Designing a minibinder against a LURP-one-related protein

The target is a LURP-one-related family protein from Vagococcus entomophilus.

Target sequence: MKYYIKQKVFSVREKMTVKNEQGEDVFAVEGSFLRIPKKFKLVHIRTGNVVSEIYHKPFSWFGKYEIQDAKNHRCTLVGRFSLFRKKLEIAGLNWSIVGDLMDHRYDITSPQGVIMSLNKKWFSWGDSYELSISNEEDVLLAISVAIAIDYELEKRRSRNSSSSN

Starting binder: ELKITFYVKVKDGGKTRNVTYPGVVDIDEDFDPNNEEHILMAIEELKSDVIDEVLEEYPDVDEDDITIESVEVYYGNDKILIYVLKN

A model of the two together, with the target as the first chain:
């Protein structure tokens, strides 16, 4: 199953949506406004149902994202320092992030195999991320983890562009 | 909860508008209201929401037309901090 998310989309000017292979909007991402912790809801567009919630707690040393979908699957995305630099790690599940987060080319894996692969894809109107998800049961949680990763990476990029790099 | 009020100047087509935006921080186990670094992190994260809202309310305005002049932080009814955020 393949889904598409446009880059540059955590703003109120253009609401973030998740598209299917036919280019149809399937989910909307709705963020809380002027409130911390920031909360993102993944909303199924046809039904209006909230199918996942992402709760960003920035005050821990690396920040964390508490994630729960409507099927009661849960995980936490946390930062860690390693020998190389800050890393993101999934806790509460036997899922691992493998690849190059900064280049938007990574997999989420489990002992049973690949859960999701994310790759950057170029369109004439802007960059998009292609999410290839192996099993339908993982769709909501995998998309939610990808959204949390993208928000975190976008925050880090904004900080770096204002600083000496 | 912590209240963080943004005082914003917006240049809209030659007119200057002064608007305010109320932000809220829910105090939990990870947030220390006595830690100024936490307060500054909250201000910076809420500032993004403020800029986005101004751009939506004033569609002809650019980010360069938006100045957050000051931020007031309240804990309960007590004003604990004032920042002047001009750059």
């Amino acid at each position: 199953m393949k889904y598409y998310i446009k880059q540059k989309v955590f703003s109120v000017r253009e609401k973030m949506t998740v598209k299917n292979e036919q280019g149809e909007d399937v989910f909307a991402v709705e963020g809380s406004f002027l409130r911390i912790p920031k909360k993102f809801k993944l909303v199924h567009i046809r039904t209006g149902n909230v199918v996942s919630e992402i709760y960003h707690k920035p005050f821990s040393w690396f920040g964390k994202y508490e994630i729960q979908d409507a099927k009661n699957h849960r995980c936490t995305l946390v930062g860690r320092f390693s020998l190389f630099r800050k890393k993101l790690e999934i806790a509460g599940l036997n899922w691992s992030i493998v690849g190059d987060l900064m280049d938007h080319r990574y997999d989420i894996t489990s002992p049973q195999g690949v859960i999701m692969s994310l790759n950057k894809k170029w369109f004439s109107w802007g960059d998009s991320y292609e999410l290839s998800i192996s099993n339908e049961e993982d769709v909501l949680l995998a998309i939610s983890v990808a959204i949390a990763i993208d928000y975190e990476l976008e925050k880090r990029r904004s900080r770096n562009s204002s600083s000496s790099n | 909860e912590l209240k963080i009020t943004f005082y914003v100047k917006v240049k809209d087509g030659g007119k200057t508008r002064n608007v305010t935006y109320p932000g809220v921080v829910d105090i939990d186990e990870d947030f220390d209201p006595n830690n100024e670094e936490h307060i500054l992190m909250a201000i910076e994260e809420l500032k993004s929401d403020v800029i986005d809202e101004v751009l939506e309310e004033y569609p002809d305005v650019d980010e360069d037309d938006i100045t957050i002049e000051s931020v007031e932080v309240y804990y309960g009814n007590d004003k604990i901090l004032i920042y002047v955020l001009k750059n």

Every structure and effect described here comes from computer prediction, and none from measurement.

The starting binder is our template until a step improves on it. We first swap its glutamate 1 to proline, in a loop where the glutamate forms a salt bridge with the target's Arg35. Verdict on this swap?

Prediction: neutral, so the template stays. Pro1 makes no lasting contact, while the binder's Asp30 gains a bridge to the target's Lys57. The bridge at the chain's tip seems dispensable.

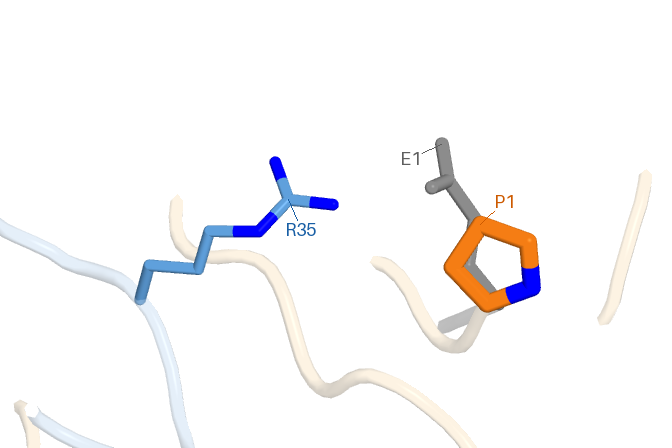
Glutamate 1 to proline near the target's Arg35, with the old side chain gray, the new one orange and target residues blue. In every panel, a dashed line is a polar contact in that particular model; the text counts only contacts that most of the models share.

Next we swap phenylalanine 31 to methionine. This loop residue rests against the target's Phe59. How does the variant fare against the template?

Prediction: it fares better and becomes the template. Met31 still meets Phe59, and the binder's Met41 now reaches the target's Pro58. A flexible, greasy chain may settle around Phe59 more easily than a rigid ring.

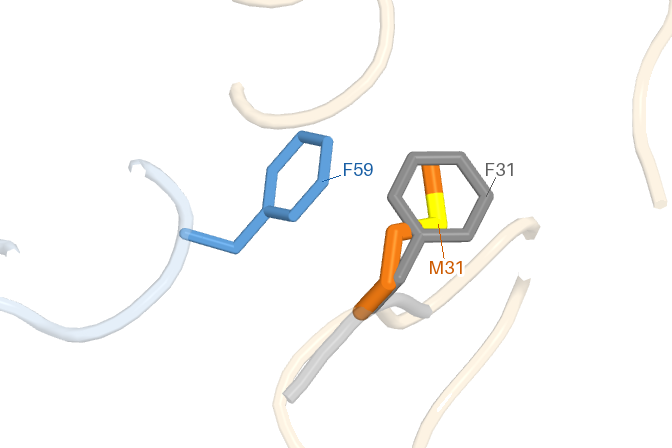
Phenylalanine 31 to methionine, with the target's Phe59.

Glutamate 53, in the binder's first helix, pairs with the target's Arg13 and touches its Phe33. What verdict would you give glutamate 53 to lysine?

Prediction: neutral; binding is flat. Lys53 loses the bridge but keeps Phe33, and the binder's Met41 slips off the target's Pro58. The charge here appears to matter little.

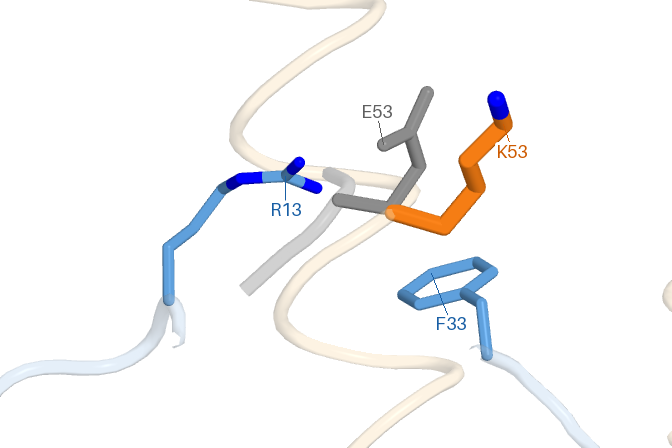
Glutamate 53 to lysine, with the target's Arg13 and Phe33.

Now we swap leucine 46 to lysine, valine 50 to threonine and aspartate 52 to glutamate, all in that helix. On the target, the leucine lies against Leu34, Arg35 and Ile36, the valine grazes Leu34, and the aspartate meets Val12. Would these swaps disrupt binding?

Prediction: yes, severely. No reliable complex emerges, and we keep the template. Burying a lysine's charge against the target's Leu34 and Ile36 is a plausible cause, though the swaps are not tested separately.

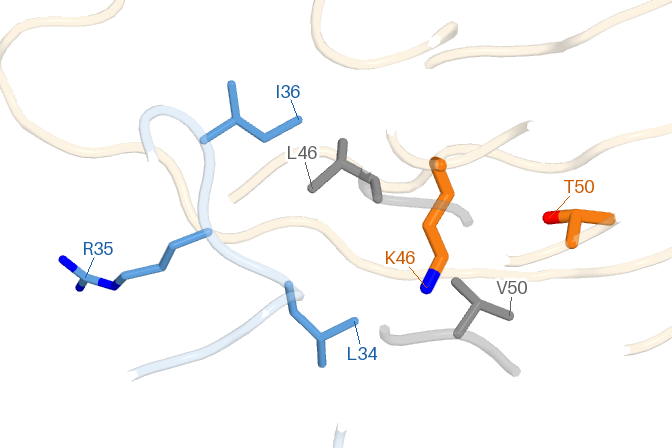
Leucine 46 to lysine and valine 50 to threonine, with the target's Leu34, Arg35 and Ile36.

The binder's aspartate 30, in a loop, forms a salt bridge with the target's Lys64. Would you anticipate weaker binding from aspartate 30 to isoleucine?

Prediction: yes, much weaker. Ile30 turns to the target's Phe59, which the binder's Val25 and His38 both lose, and the binder's Asp26 leaves the target's Pro37. New links from the binder's Glu56 and Glu57 to the target's Ser11 and Arg13 do not compensate. The isoleucine probably unsettles the fit around Phe59, besides removing a useful charge.

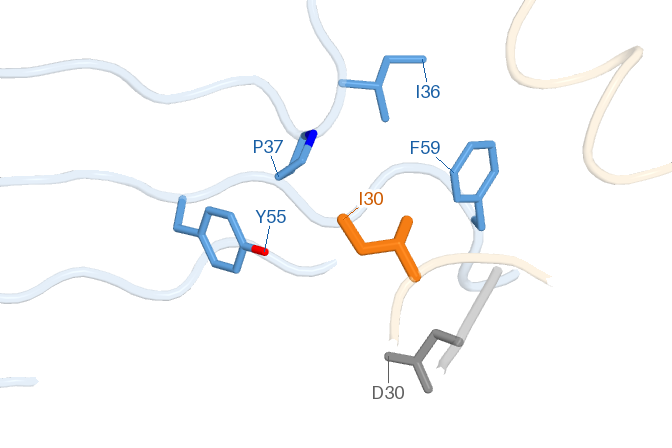
Aspartate 30 to isoleucine, the old binder laid onto the new pose, with the target's Ile36, Pro37, Tyr55 and Phe59.

Consider aspartate 28 to lysine, glutamate 45 to lysine and glutamate 53 to arginine together. Asp28 brushes the target's Lys57, Glu45 touches its Ile36 and bridges to its Lys155, and Glu53 meets its Arg13 and Phe33. Verdict on the trio?

Prediction: strongly detrimental, with no dependable pose to inspect. Each swap puts a positive charge near a positive target residue, so repulsion is likely. Since lysine alone is tolerated at 53, suspicion falls more on the other two.

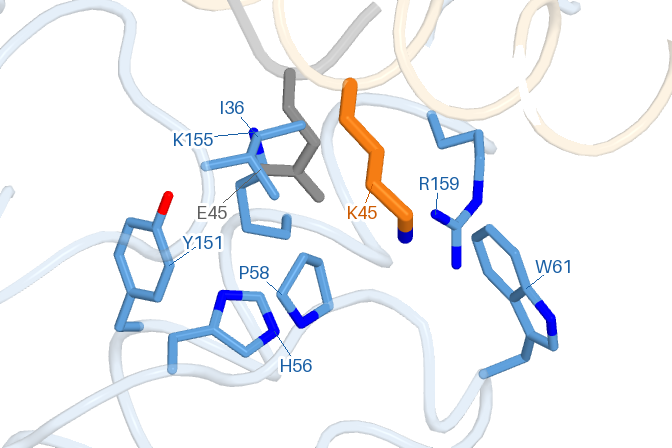
Glutamate 45 to lysine, with target residues including Ile36, Lys155 and Arg159.

The binder's aspartate 26 bridges to the target's Arg35, shares a backbone hydrogen bond with its Ile36 and touches its Pro37. How does aspartate 26 to glutamate compare with the template?

Prediction: it fares about equally and is not kept. Glu26 preserves all these contacts, although the binder's Glu1 loses Arg35. Either length of acid seems to serve.

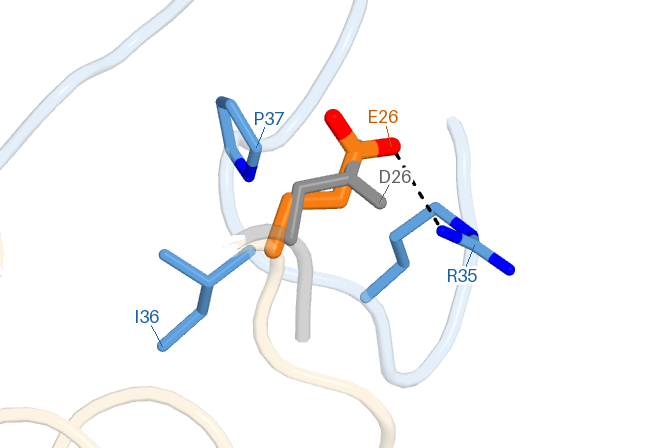
Aspartate 26 to glutamate, with the target's Arg35, Ile36 and Pro37.

Tyrosine 21, on the binder's second strand, leans against the target's Leu34. What is your verdict on tyrosine 21 to phenylalanine?

Prediction: neutral; binding holds level. Phe21 keeps Leu34, while the binder's Met41 loses the target's Pro58. The hydroxyl apparently adds little to what the ring supplies.

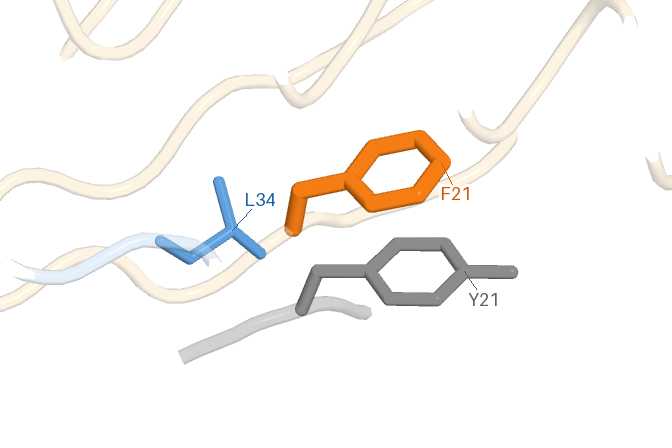
Tyrosine 21 to phenylalanine, with the target's Leu34.

We now swap serine 48 to aspartate, aspartate 49 to glutamate and leucine 85 to tyrosine. Only Asp49, in the first helix, contacts the target steadily: it touches Val12, Phe33 and Leu34, hydrogen-bonds to the Leu34 backbone and bridges to Lys38. Would this disrupt binding?

Prediction: no, it enhances binding, and all three swaps enter the template. Glu49 keeps those contacts except Val12, Asp48 and Tyr85 have no steady partner, and the binder's Met41 loses the target's Pro58. The contacts do not explain the gain. Extra negative charge may suit this basic surface, but no single swap can take the credit.

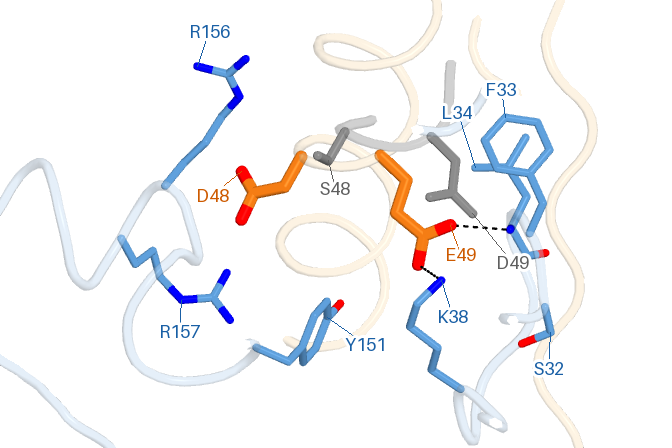
Aspartate 49 to glutamate and serine 48 to aspartate, with target residues including Phe33, Leu34 and Lys38.

Further along that helix, glutamate 56 touches and hydrogen-bonds to the target's Ser11. Should we expect glutamate 56 to tyrosine to bind less well?

Prediction: no, comparably, and the template stands. Tyr56 gives up Ser11 and lies against the target's Arg13, perhaps trading one modest contact for another.

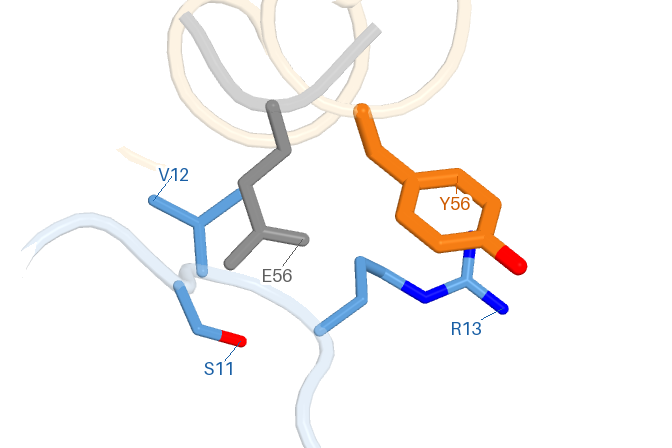
Glutamate 56 to tyrosine, with the target's Ser11, Val12 and Arg13.

Back to the binder's glutamate 45, which touches the target's Ile36 and Pro58 and bridges to its Lys155. Verdict on glutamate 45 to tyrosine?

Prediction: neutral. Tyr45 lies among the target's Ile36, Lys38, His56 and Pro58, and hydrogen-bonds to its His56 and Tyr151. These contacts may simply offset the lost bridge, so a busier interface need not be a better one. Glutamate stays.

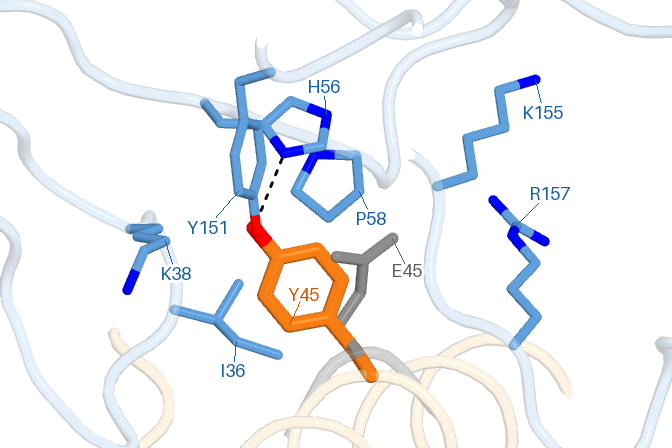
Glutamate 45 to tyrosine, with target residues including Ile36, His56, Pro58, Tyr151 and Lys155.

Methionine 41, in the same helix, currently touches the target's Phe59. How does methionine 41 to isoleucine fare?

Prediction: it fares better, giving us a new template. Ile41 meets both Pro58 and Phe59 on the target. The stiffer, branched side chain may hold a Pro58 contact that methionine makes only on and off.

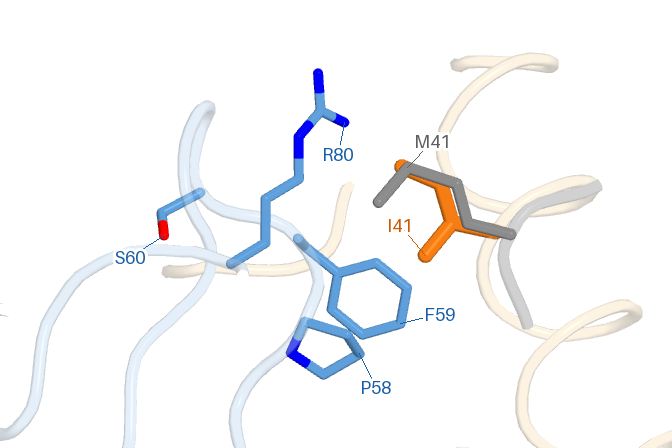
Methionine 41 to isoleucine, with target residues including Pro58 and Phe59.

In the binder's loops, we swap aspartate 28 to tyrosine, aspartate 30 to asparagine and glutamate 63 to glutamine. Asp28 grazes the target's Pro37 and Lys57, Asp30 now bridges to its Lys57 while sitting near its like-charged Glu66, and Glu63 brushes its Ser162. What verdict would you give?

Prediction: unfavourable; binding goes down. Tyr28 rests on the target's Pro37, Lys57 and Phe59, Asn30 only skims its Phe59 and Lys64, and Gln63 has no steady contact. Losing the acid at 30 may be the cost, as with isoleucine, but the other swaps could contribute.

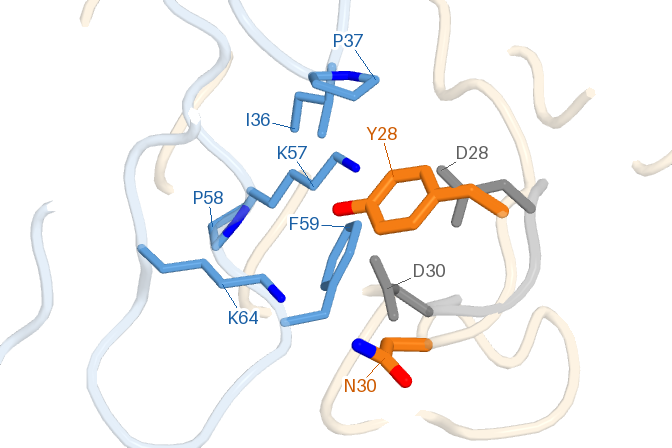
Aspartate 28 to tyrosine and aspartate 30 to asparagine, with target residues including Pro37, Lys57, Phe59 and Lys64.

Valine 25, on the binder's second strand, nestles against the target's Ile36 and Phe59. Would valine 25 to phenylalanine disrupt binding?

Prediction: yes, badly. Phe25 touches the same residues, but the binder's Asp26 shifts from the target's Pro37 toward its Arg35. The ring is probably too bulky and displaces the neighbouring chain.

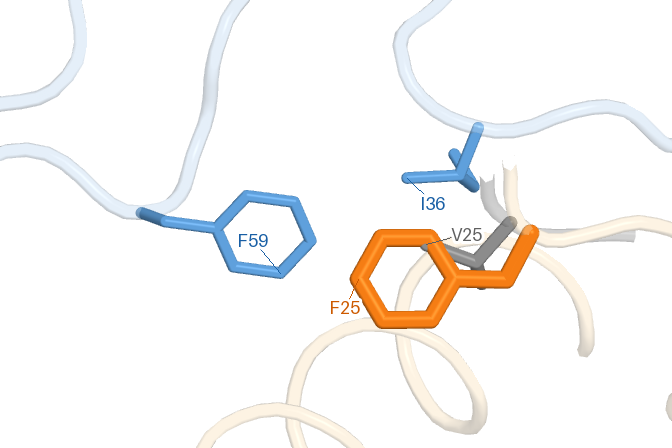
Valine 25 to phenylalanine, with the target's Ile36 and Phe59.

The binder's glutamate 63 makes only glancing contact with the target's Ser162. Would you anticipate weaker binding from glutamate 63 to aspartate?

Prediction: no, similar binding, and the template is unchanged. The shorter Asp63 has no steady partner, suggesting that this contact is worth little.

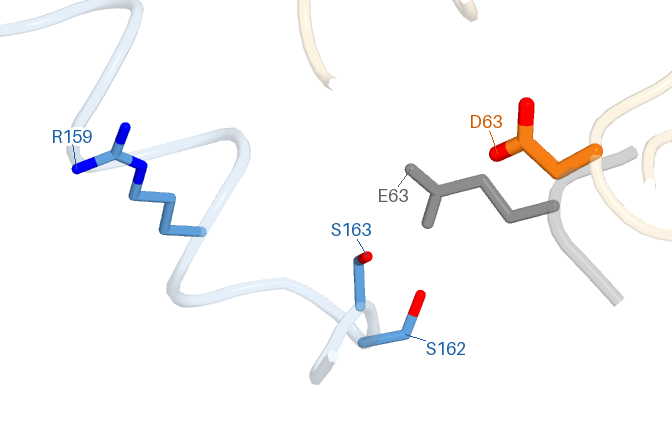
Glutamate 63 to aspartate, with the target's Arg159, Ser162 and Ser163.

Take alanine 42 to phenylalanine, aspartate 48 to tryptophan and aspartate 62 to isoleucine. Ala42 sits against the target's Phe59, Asp48 bridges to its Arg159 in the present template, and Asp62 has no regular contact. Verdict on these swaps?

Prediction: heavily detrimental, with no trustworthy arrangement of the two proteins. A ring at 42 could crowd Phe59, and tryptophan cannot form the salt bridge, but we cannot separate the effects.

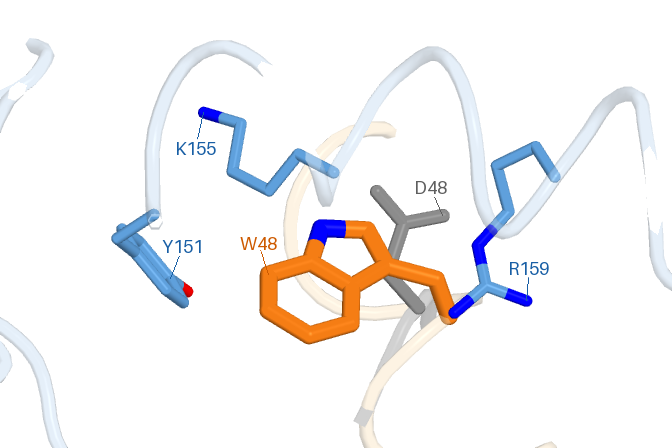
Aspartate 48 to tryptophan, the variant laid onto the earlier design's pose, with the target's Tyr151, Lys155 and Arg159.

Now we swap valine 25 to tyrosine, glutamate 45 to serine and valine 50 to isoleucine. On the target, Val25 meets Ile36 and Phe59, Glu45 meets Ile36, Pro58 and Lys155, and Val50 grazes Leu34. How does this variant fare?

Prediction: it fares far worse. Tyr25 keeps its partners and Ile50 settles against Leu34, but Ser45 hardly reaches Ile36 or Lys155. The binder's Asp28 gains a bridge to the target's Lys57, while its Asp26 again leaves the target's Pro37. That echoes phenylalanine at 25 and suggests crowding, perhaps compounded by the short serine.

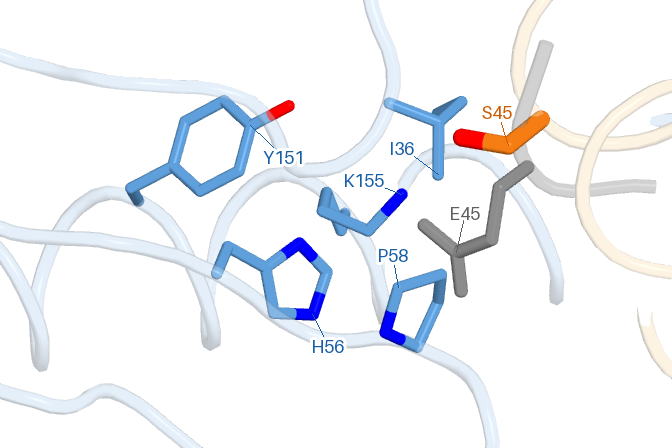
Glutamate 45 to serine, with target residues including Ile36, Pro58 and Lys155.

The best design overall carries phenylalanine 31 to methionine, methionine 41 to isoleucine, serine 48 to aspartate, aspartate 49 to glutamate and leucine 85 to tyrosine. It is predicted to bind far better than the starting binder, with a confidently modelled interface.

Final binder: ELKITFYVKVKDGGKTRNVTYPGVVDIDEDMDPNNEEHILIAIEELKDEVIDEVLEEYPDVDEDDITIESVEVYYGNDKILIYVYKN

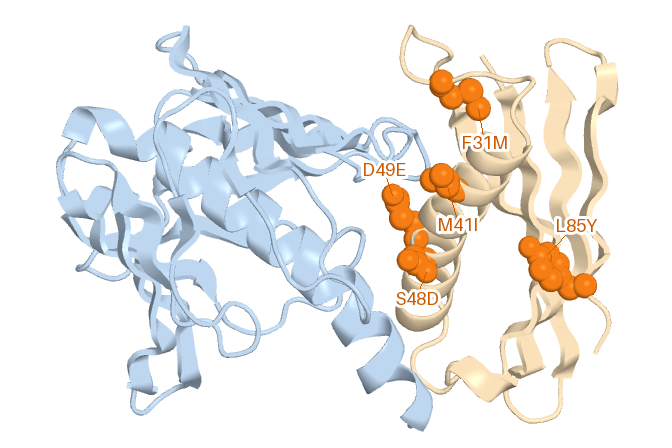
The final complex, with the target pale blue, the binder pale orange and side chains that differ from the start as orange spheres.

So what does this target want? The predictions favor a binder whose Val24 and Asp26 make backbone hydrogen bonds along the target's Leu34 to Ile36, with Leu46 and an aromatic ring at 21 covering Leu34. Around the target's Pro58 and Phe59, they favor well-fitted nonpolar side chains: the binder's Val25, Met31, Ile41 and Ala42, with His38 alongside.

They also favor acids at binder positions 26, 30, 48 and 49, facing the target's Arg35, Lys57, Arg159 and Lys38, although 48 and 49 are never tested alone. Position 45 accepts glutamate or tyrosine, and positions 1, 53, 56 and 63 tolerate the single swaps tried. The predictions argue against a ring at 25 or the loss of the acid at 30 and, less certainly because those swaps come in groups, against bulk at 42 or positive charge at 28, 45 and 46.